The target is a hemerythrin superfamily protein from Streptomyces.

Target sequence: MTRTDIITELETDHRVIEALFTWIHRTPLEDTGRERLLQEATAELARHSAAQQRHLYPAVRSCLPGGDDFVEKENAGQERLTAMLRGLESCTVFEPGFDGRVRALEREVIQHIRHEEHDLFPMLRQGCPADTLQRLGTQVREDRSRDRAAAGGSAATVRTALAGGGGL

Starting binder sequence: SLEEEFKKLSPKAQAFLLDKLERVKELFQRLNKSVSPESAAEGKEKEKQAKLIVTKMVIEWNKGA

The two are predicted to dock like this:
Amino acid sequence: MTRTDIITELETDHRVIEALFTWIHRTPLEDTGRERLLQEATAELARHSAAQQRHLYPAVRSCLPGGDDFVEKENAGQERLTAMLRGLESCTVFEPGFDGRVRALEREVIQHIRHEEHDLFPMLRQGCPADTLQRLGTQVREDRSRDRAAAGGSAATVRTALAGGGGL
Amino acid sequence: SLEEEFKKLSPKAQAFLLDKLERVKELFQRLNKSVSPESAAEGKEKEKQAKLIVTKMVIEWNKGA
Repeated sequence: MTRTDIITELETDHRVIEALFTWIHRTPLEDTGRERLLQEATAELARHSAAQQRHLYPAVRSCLPGGDDFVEKENAGQERLTAMLRGLESCTVFEPGFDGRVRALEREVIQHIRHEEHDLFPMLRQGCPADTLQRLGTQVREDRSRDRAAAGGSAATVRTALAGGGGL
Repeated sequence: SLEEEFKKLSPKAQAFLLDKLERVKELFQRLNKSVSPESAAEGKEKEKQAKLIVTKMVIEWNKGA
């Protein structure tokens, strides 16, 4: 049996997002590349949240007893994350308190990851049919493939995707 | 070993894992070009750790299915 479902997709996102924040934390404040890392972590968060809102939350509502209450809690967290991201976009990296805002964002992200993985995802695996979770995972992958093609219309992005070799 | 466990995965699970590892590699290699050499060394270590964690996760979930 294969578990290439929406939960596995989202947990993979969580590992990448965590790695990016750890990398940012260990990059000196004066490193000009630090902003690029933050921009990418922000983009990964946005992509992750879109998959949750579009595919995960409807499944939580339909498959779980009290699913509307769970989604309300998730939406409150999403609103806090969105506000933090907008606050960072309006700041320059050189402003006093910028790093403190990045750390606050990281703490909020980590708390949401832990809540989903320890509480929400296990309940969803028990309450939602495996076929449904699998189809949702396929939909997320299809959405992301379409989004990469649209954003990667530049030759550089296409070449990078094709040149990315090396497996196990 | 992880290689032996990978070979036991279904073709769909193998393709899923290889695609995820490729996406992680592409992301970290792109970002490594934007940072100092000292930060790039950290980026390589984070890439390695992320790929290992994702591999173990996919294998574990397919054992419990």

None of these binders has been made or tested, so all structures and binding effects are computed predictions.

## Variant 1: Valine 35 to tryptophan

Does changing the binder's valine 35 to tryptophan reduce its affinity for the target?

Yes, predicted affinity drops sharply, so the starting design remains the parent sequence, the best so far and the basis for the next variant. Val35 sits in the loop between binder helices 2 and 3, nestled against the target's Trp23, Gly33 and Leu37. With tryptophan there, the binder cannot be placed reliably on the target. The double ring is probably too bulky for the space valine fills.

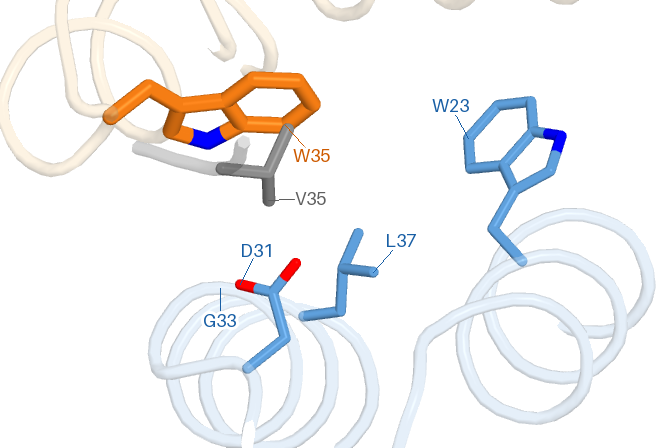
Valine 35 to tryptophan, with the old side chain in gray, the new one in orange, and target residues Trp23, Asp31, Gly33 and Leu37 in blue. These views use one predicted model apiece and draw its polar contacts as dashes; only those that persist from model to model count as bonds in the text.

## Variant 2: Glycine 64 to asparagine

Can you determine whether binding rises after changing glycine 64 to asparagine?

Predicted binding stays flat, and the parent sequence is kept. Gly64, at the end of binder helix 3, makes a backbone hydrogen bond to the target's Arg3. Asn64 has no lasting contact with the target, and the bond from binder Ser10 to target Thr2 also disappears. Neither bond appears to contribute much.

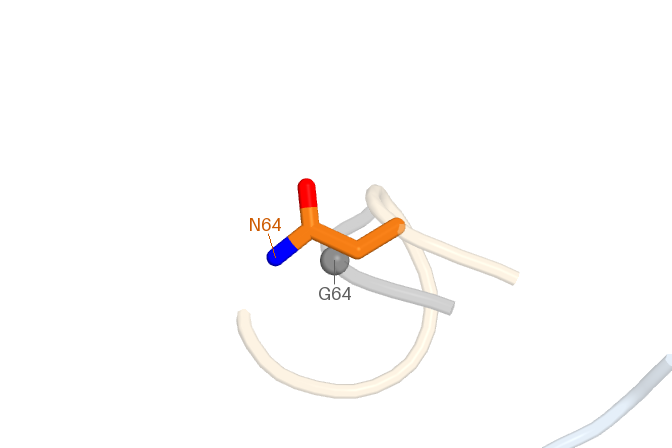
Glycine 64 to asparagine, with no target residue near enough to be drawn.

## Variant 3: Phenylalanine 16 to tyrosine

How does the phenylalanine 16 to tyrosine variant fare against the target compared with the parent sequence?

It is predicted to fare about equally and is set aside. Phe16, in binder helix 2, lies against the target's Thr4, Thr8, Glu9 and Arg141. Tyrosine keeps the same neighbors and now hydrogen bonds to Glu9, while target Thr2 switches its hydrogen bond from binder Ser10 to Asn62. A new hydrogen bond may gain little when it replaces bonds to water.

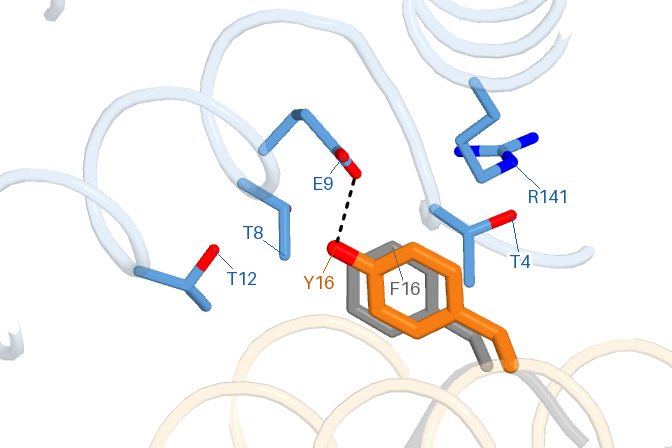
Phenylalanine 16 to tyrosine, beside target residues Thr4, Thr8, Glu9, Thr12 and Arg141.

## Variant 4: Leucine 31 to glutamate

Assuming the leucine 31 to glutamate variant were built, would it beat the parent sequence at binding the target?

Probably not; it is predicted to fall far short, so leucine stays. Leu31, in binder helix 2, fits among the target's Trp23, Arg36, Leu37 and Glu40. The glutamate variant yields no dependable model of the complex. A likely reason is that it puts a negative charge against nonpolar Trp23 and Leu37, close to the negative Glu40.

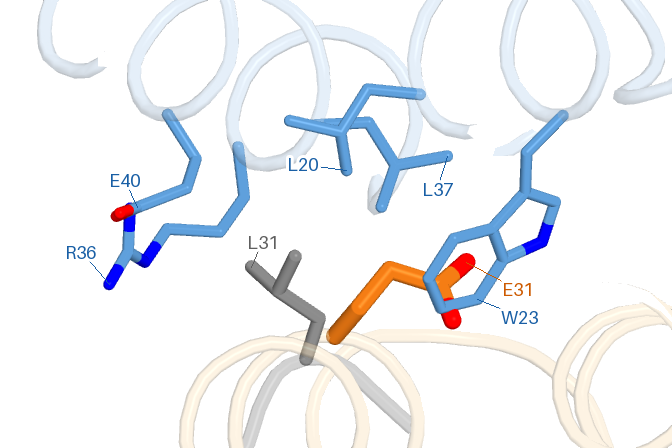
Leucine 31 to glutamate, overlaid on the parent's pose, with target residues Leu20, Trp23, Arg36, Leu37 and Glu40.

## Variant 5: Phenylalanine 16 to threonine

Does changing phenylalanine 16 to threonine reduce the binder's affinity?

No, predicted affinity seems steady, and the parent sequence stands. Of the target residues around the ring, Thr4, Thr8, Glu9 and Arg141, the smaller threonine reaches only Arg141. Other contacts shift too: binder Leu27 gains target Glu44, for example, while binder Trp61 loses its hydrogen bond to target Glu11. Despite its many neighbors, the aromatic ring looks dispensable.

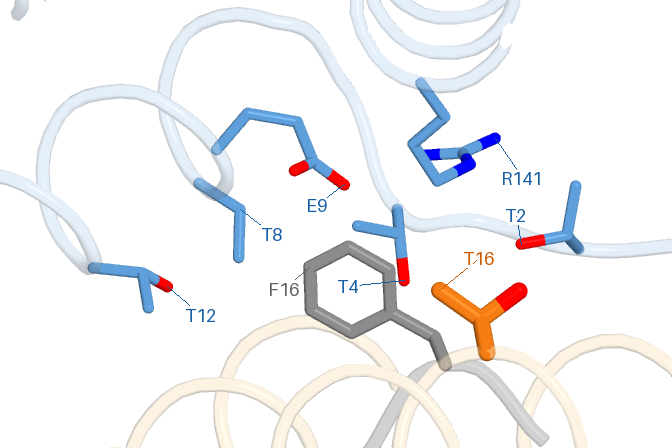
Phenylalanine 16 to threonine, with target residues Thr2, Thr4, Thr8, Glu9, Thr12 and Arg141.

## Variant 6: Serine 34 to arginine

Does binding rise after changing serine 34 to arginine?

No, predicted binding falls steeply, and the substitution is dropped. Ser34, at the end of binder helix 2, rests against the target's Arg36. With arginine, the binder's position on the target becomes uncertain. A long, positive side chain could crowd Arg36, repel it, or both; this variant cannot separate size from charge.

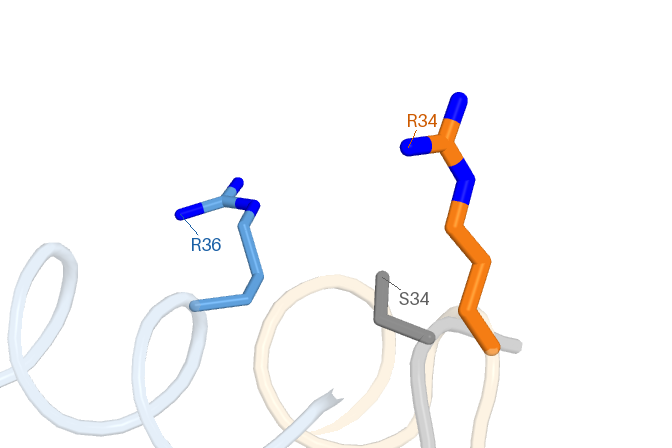
Serine 34 to arginine, overlaid on the parent's pose, beside target Arg36.

## Variant 7: Leucine 31 to phenylalanine

How does the leucine 31 to phenylalanine variant compare with the parent sequence?

It fares far worse in the prediction and is discarded. Whereas Leu31 settles among the target's Trp23, Arg36, Leu37 and Glu40, no convincing bound arrangement emerges with Phe31. Both side chains are nonpolar, which suggests that shape matters too: a broad, flat ring may not fit where a branched leucine does.

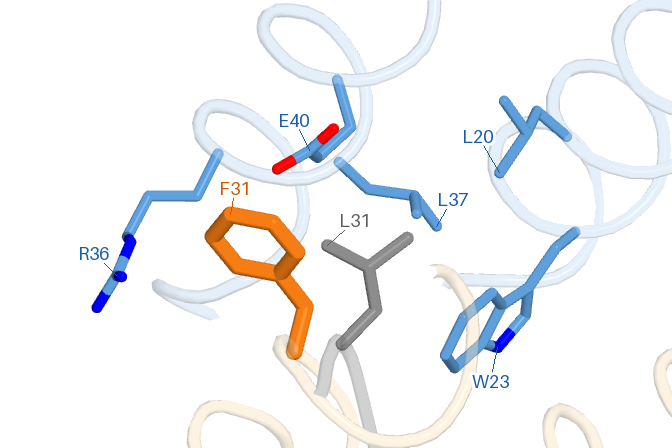
Leucine 31 to phenylalanine, among target residues Leu20, Trp23, Arg36, Leu37 and Glu40.

## Variant 8: Glycine 64 to serine

If the glycine 64 to serine variant were built, would it beat the parent sequence?

Probably not; they are predicted to be even, and glycine stays. Like asparagine, serine gives up the backbone hydrogen bond to target Arg3 and finds no stable partner. Elsewhere, binder Ser39 gains packing against target Thr27, and binder Leu31 loses touch with target Arg36. Position 64 again seems to matter little.

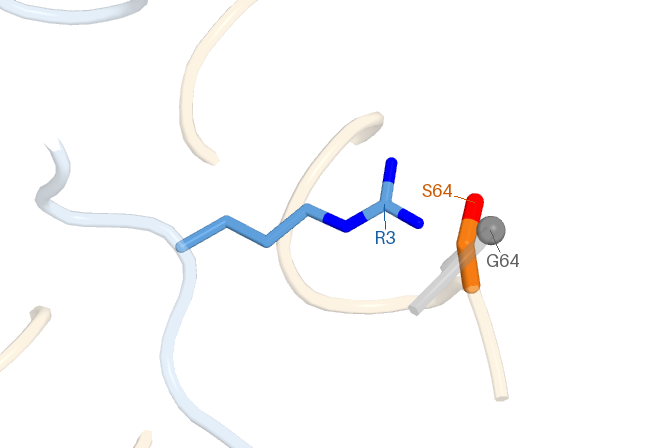
Glycine 64 to serine, near target Arg3.

## Variant 9: Tryptophan 61 to asparagine

Does changing tryptophan 61 to asparagine reduce the binder's affinity for the target?

No, predicted affinity increases, and this variant becomes the parent sequence. Trp61, in binder helix 3, leans on the target's Arg3 and Arg125 and hydrogen bonds to Glu11. Asn61 gives up that packing but hydrogen bonds to both Thr8 and Glu11 of the target. A compact amide, able to donate and accept hydrogen bonds, plausibly suits this polar patch better than a large ring.

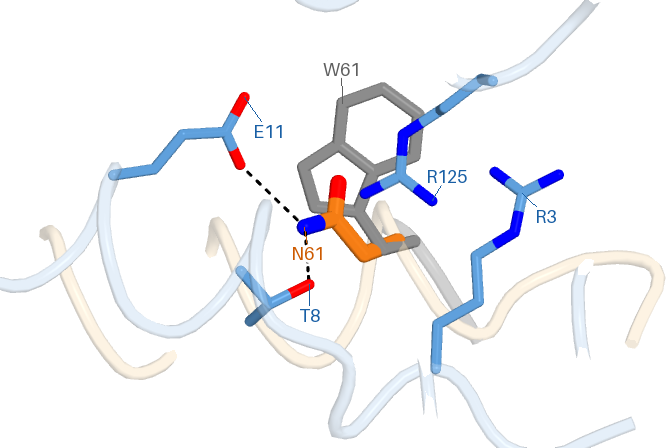
Tryptophan 61 to asparagine, with target residues Arg3, Thr8, Glu11 and Arg125.

## Variant 10: Leucine 31 to lysine

Can you determine whether binding rises after changing leucine 31 to lysine?

Predicted binding falls a long way, so leucine is retained. Leucine's fit against the target's Trp23, Arg36, Leu37 and Glu40 gives way to a complex too uncertain to interpret. Lysine could in principle pair with Glu40, but its charge would also sit near Arg36 and the nonpolar side chains. This site appears to resist charge of either sign.

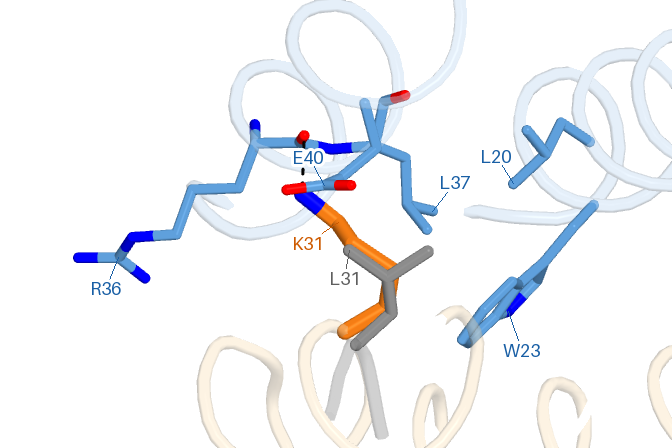
Leucine 31 to lysine, among target residues Leu20, Trp23, Arg36, Leu37 and Glu40.

## Variant 11: Leucine 31 to phenylalanine, alongside Asn61

How does leucine 31 to phenylalanine fare now that the parent sequence carries Asn61?

It is predicted to fare worse and is not kept. This time the complex can be modelled: Phe31 still touches the target's Arg36 and Glu40 but loses Trp23 and Leu37. Binder Asn32 also leaves Trp23, while binder Arg23 gains a salt bridge to target Glu44. The lost nonpolar contacts support the inference that the ring cannot sit where leucine does.

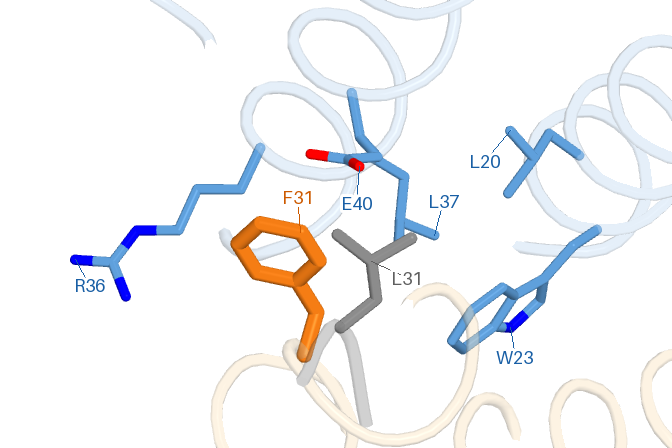
Leucine 31 to phenylalanine, with target residues Leu20, Trp23, Arg36, Leu37 and Glu40.

## Variant 12: Serine 39 to isoleucine

Assuming the serine 39 to isoleucine variant were built, would it bind better than the parent sequence?

Probably not; the prediction puts them level, and serine stays. Ser39, early in binder helix 3, hydrogen bonds to the target's Trp23 and Thr27. Isoleucine keeps the backbone bond to Trp23 and replaces the side-chain bonds with packing against both residues. Binder Ser36 also loses its backbone bond to target Asp31. The added packing may roughly offset the lost bonds.

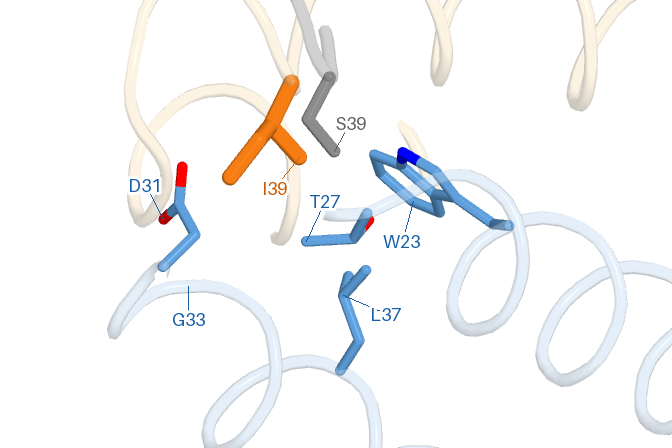
Serine 39 to isoleucine, with target residues Trp23, Thr27, Asp31, Gly33 and Leu37.

## Variant 13: Serine 36 to glutamine

Does changing serine 36 to glutamine reduce affinity?

No, computed affinity seems steady, and the parent sequence is unchanged. Ser36, in the binder's loop, hydrogen bonds to target Asp31 through both backbone and side chain. Glutamine keeps the backbone bond, but its side chain simply rests against Asp31. Binder Ser39 now bonds to Asp31 in place of its side-chain bonds to target Trp23 and Thr27, suggesting that this polar network can rearrange at little cost.

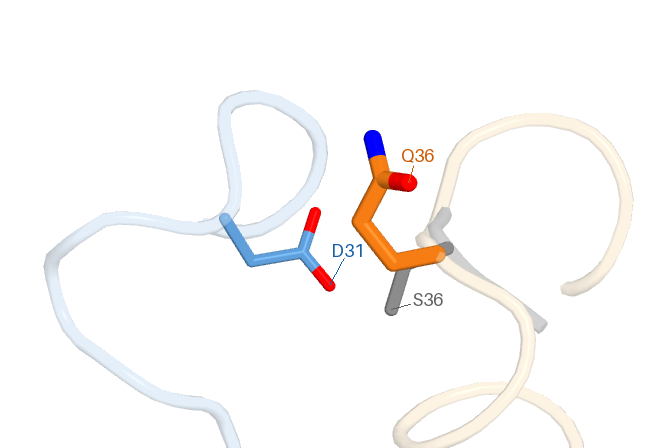
Serine 36 to glutamine, beside target Asp31.

## Variant 14: Leucine 27 to alanine

Does binding rise after changing leucine 27 to alanine?

No, predicted binding falls sharply, and the substitution is rejected. Leu27, in binder helix 2, lies against the target's Glu40, whereas alanine only grazes Glu40 and Glu44. Binder Phe28 picks up target Ala19 and Leu20, and binder Asn32 loses target Trp23. Alanine's methyl group probably leaves a gap that these shifts cannot make up for.

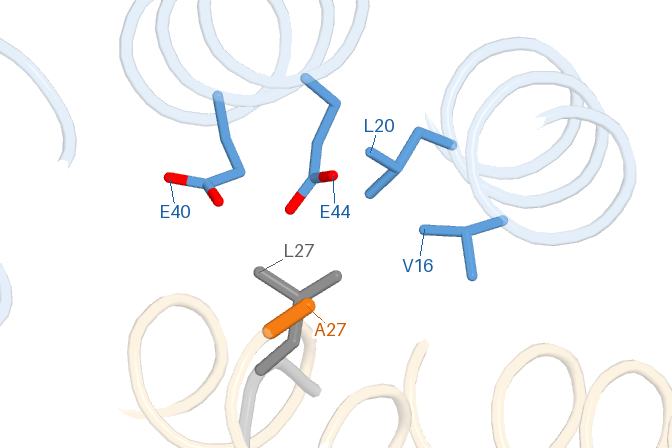
Leucine 27 to alanine, with target residues Val16, Leu20, Glu40 and Glu44.

## Variant 15: Leucine 27 to lysine

Briefly, how does the leucine 27 to lysine variant fare compared with the parent sequence?

It is expected to fare about equally and is not carried forward. Where leucine touches only target Glu40, lysine runs along the target's Val16, Glu40 and Glu44 and forms salt bridges with both glutamates. Taken with the alanine result, this suggests that filling the space matters most. The salt bridges may only repay the cost of drawing charged groups away from water.

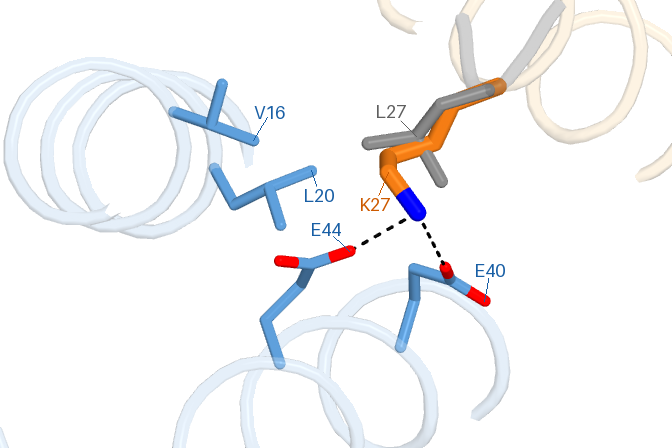
Leucine 27 to lysine, with target residues Val16, Leu20, Glu40 and Glu44.

## Variant 16: Glutamate 22 to histidine

If the glutamate 22 to histidine variant were built, would it beat the parent sequence?

Probably not; their predicted binding is even, so glutamate stays. In the current parent sequence, Glu22 of binder helix 2 makes no persistent contact with the target, and histidine makes none either. With no partner to gain or lose, the change in charge and shape seems to have little effect.

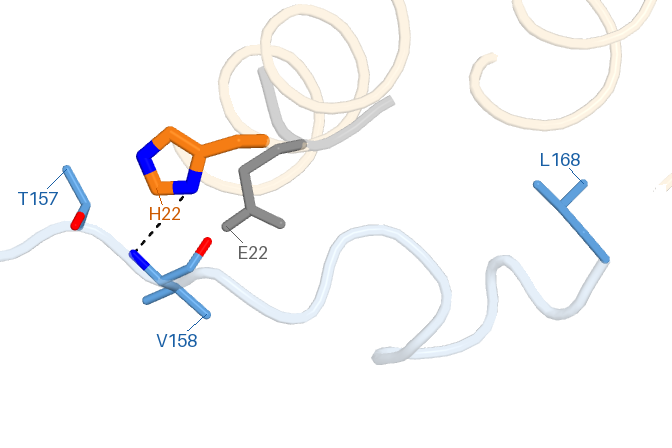
Glutamate 22 to histidine, with target residues Thr157, Val158 and Leu168.

## Variant 17: Valine 35 to leucine

Does changing valine 35 to leucine reduce the binder's affinity?

No, modelled affinity holds steady, and valine is kept. In the current parent sequence, Val35 touches the target's Gly33 and Leu37, and leucine reaches Trp23 as well. However, binder Ser39 trades its hydrogen bonds to target Trp23 and Thr27 for one to Asp31, which may cancel any gain. The site appears to have room for one more carbon, though not for tryptophan's rings.

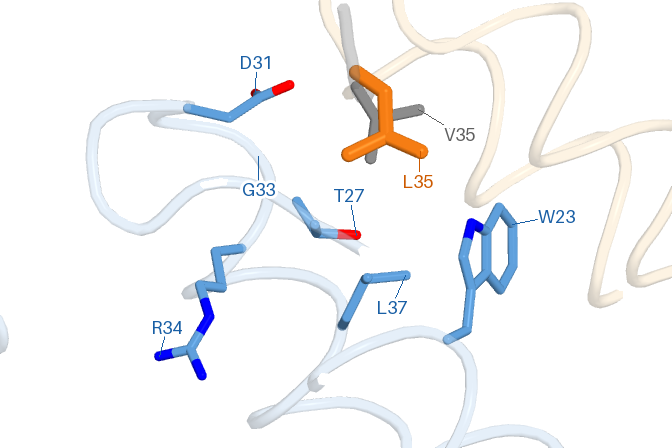
Valine 35 to leucine, with target residues Trp23, Thr27, Asp31, Gly33, Arg34 and Leu37.

## Variant 18: Isoleucine 53 to lysine

Can you determine whether binding rises after changing isoleucine 53 to lysine?

Predicted binding does rise, and the substitution joins the parent sequence. Ile53, in binder helix 3, lies against the target's Arg15, and lysine does the same. The one new contact is between binder Met57 and target Thr8. The contacts do not clearly explain the gain, since lysine forms no salt bridge with the target and its neighbor there is also positive.

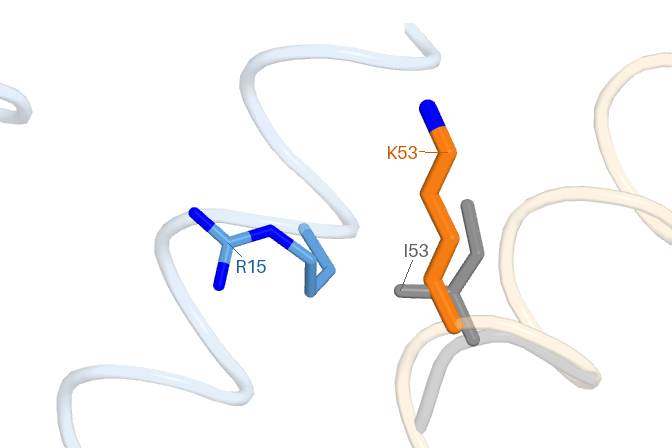
Isoleucine 53 to lysine, beside target Arg15.

## What the predictions favor

The best design overall combines tryptophan 61 to asparagine with isoleucine 53 to lysine, and it is predicted to bind far better than the starting design.

Final binder sequence: SLEEEFKKLSPKAQAFLLDKLERVKELFQRLNKSVSPESAAEGKEKEKQAKLKVTKMVIENNKGA

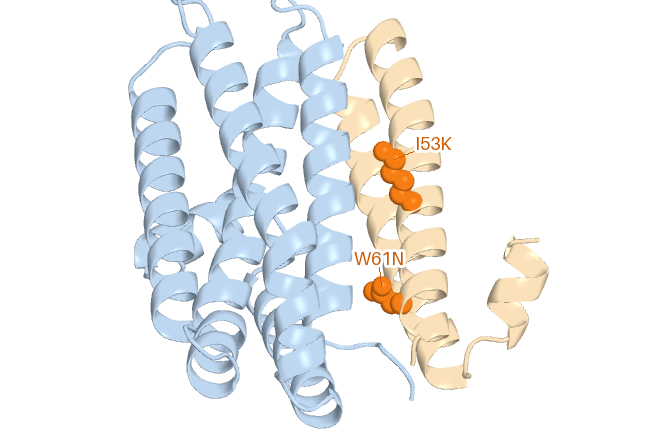
The whole final complex, with the target in pale blue, the binder in pale orange, and the substituted side chains Lys53 and Asn61 as orange spheres.

The predicted interface depends most on the end of binder helix 2 and the loop after it, which face the target's Trp23, Arg36, Leu37 and Glu40. The predictions favor leucine at binder position 31, a modest branched side chain such as valine or leucine at 35, and one long enough to fill the space at 27, such as leucine or lysine. At 34, they favor keeping the small serine.

Along binder helix 3, they favor asparagine over tryptophan at 61, where it hydrogen bonds to target Thr8 and Glu11, and lysine over isoleucine at 53, for reasons that remain unclear. Binder positions 16, 22, 36, 39 and 64 tolerate the substitutions tried, and extra hydrogen bonds or salt bridges do not necessarily improve computed binding.

The changes to avoid, according to the predictions, are a charge or an aromatic ring at binder position 31, tryptophan's bulk at 35, arginine at 34 beside target Arg36, and a side chain as short as alanine at 27.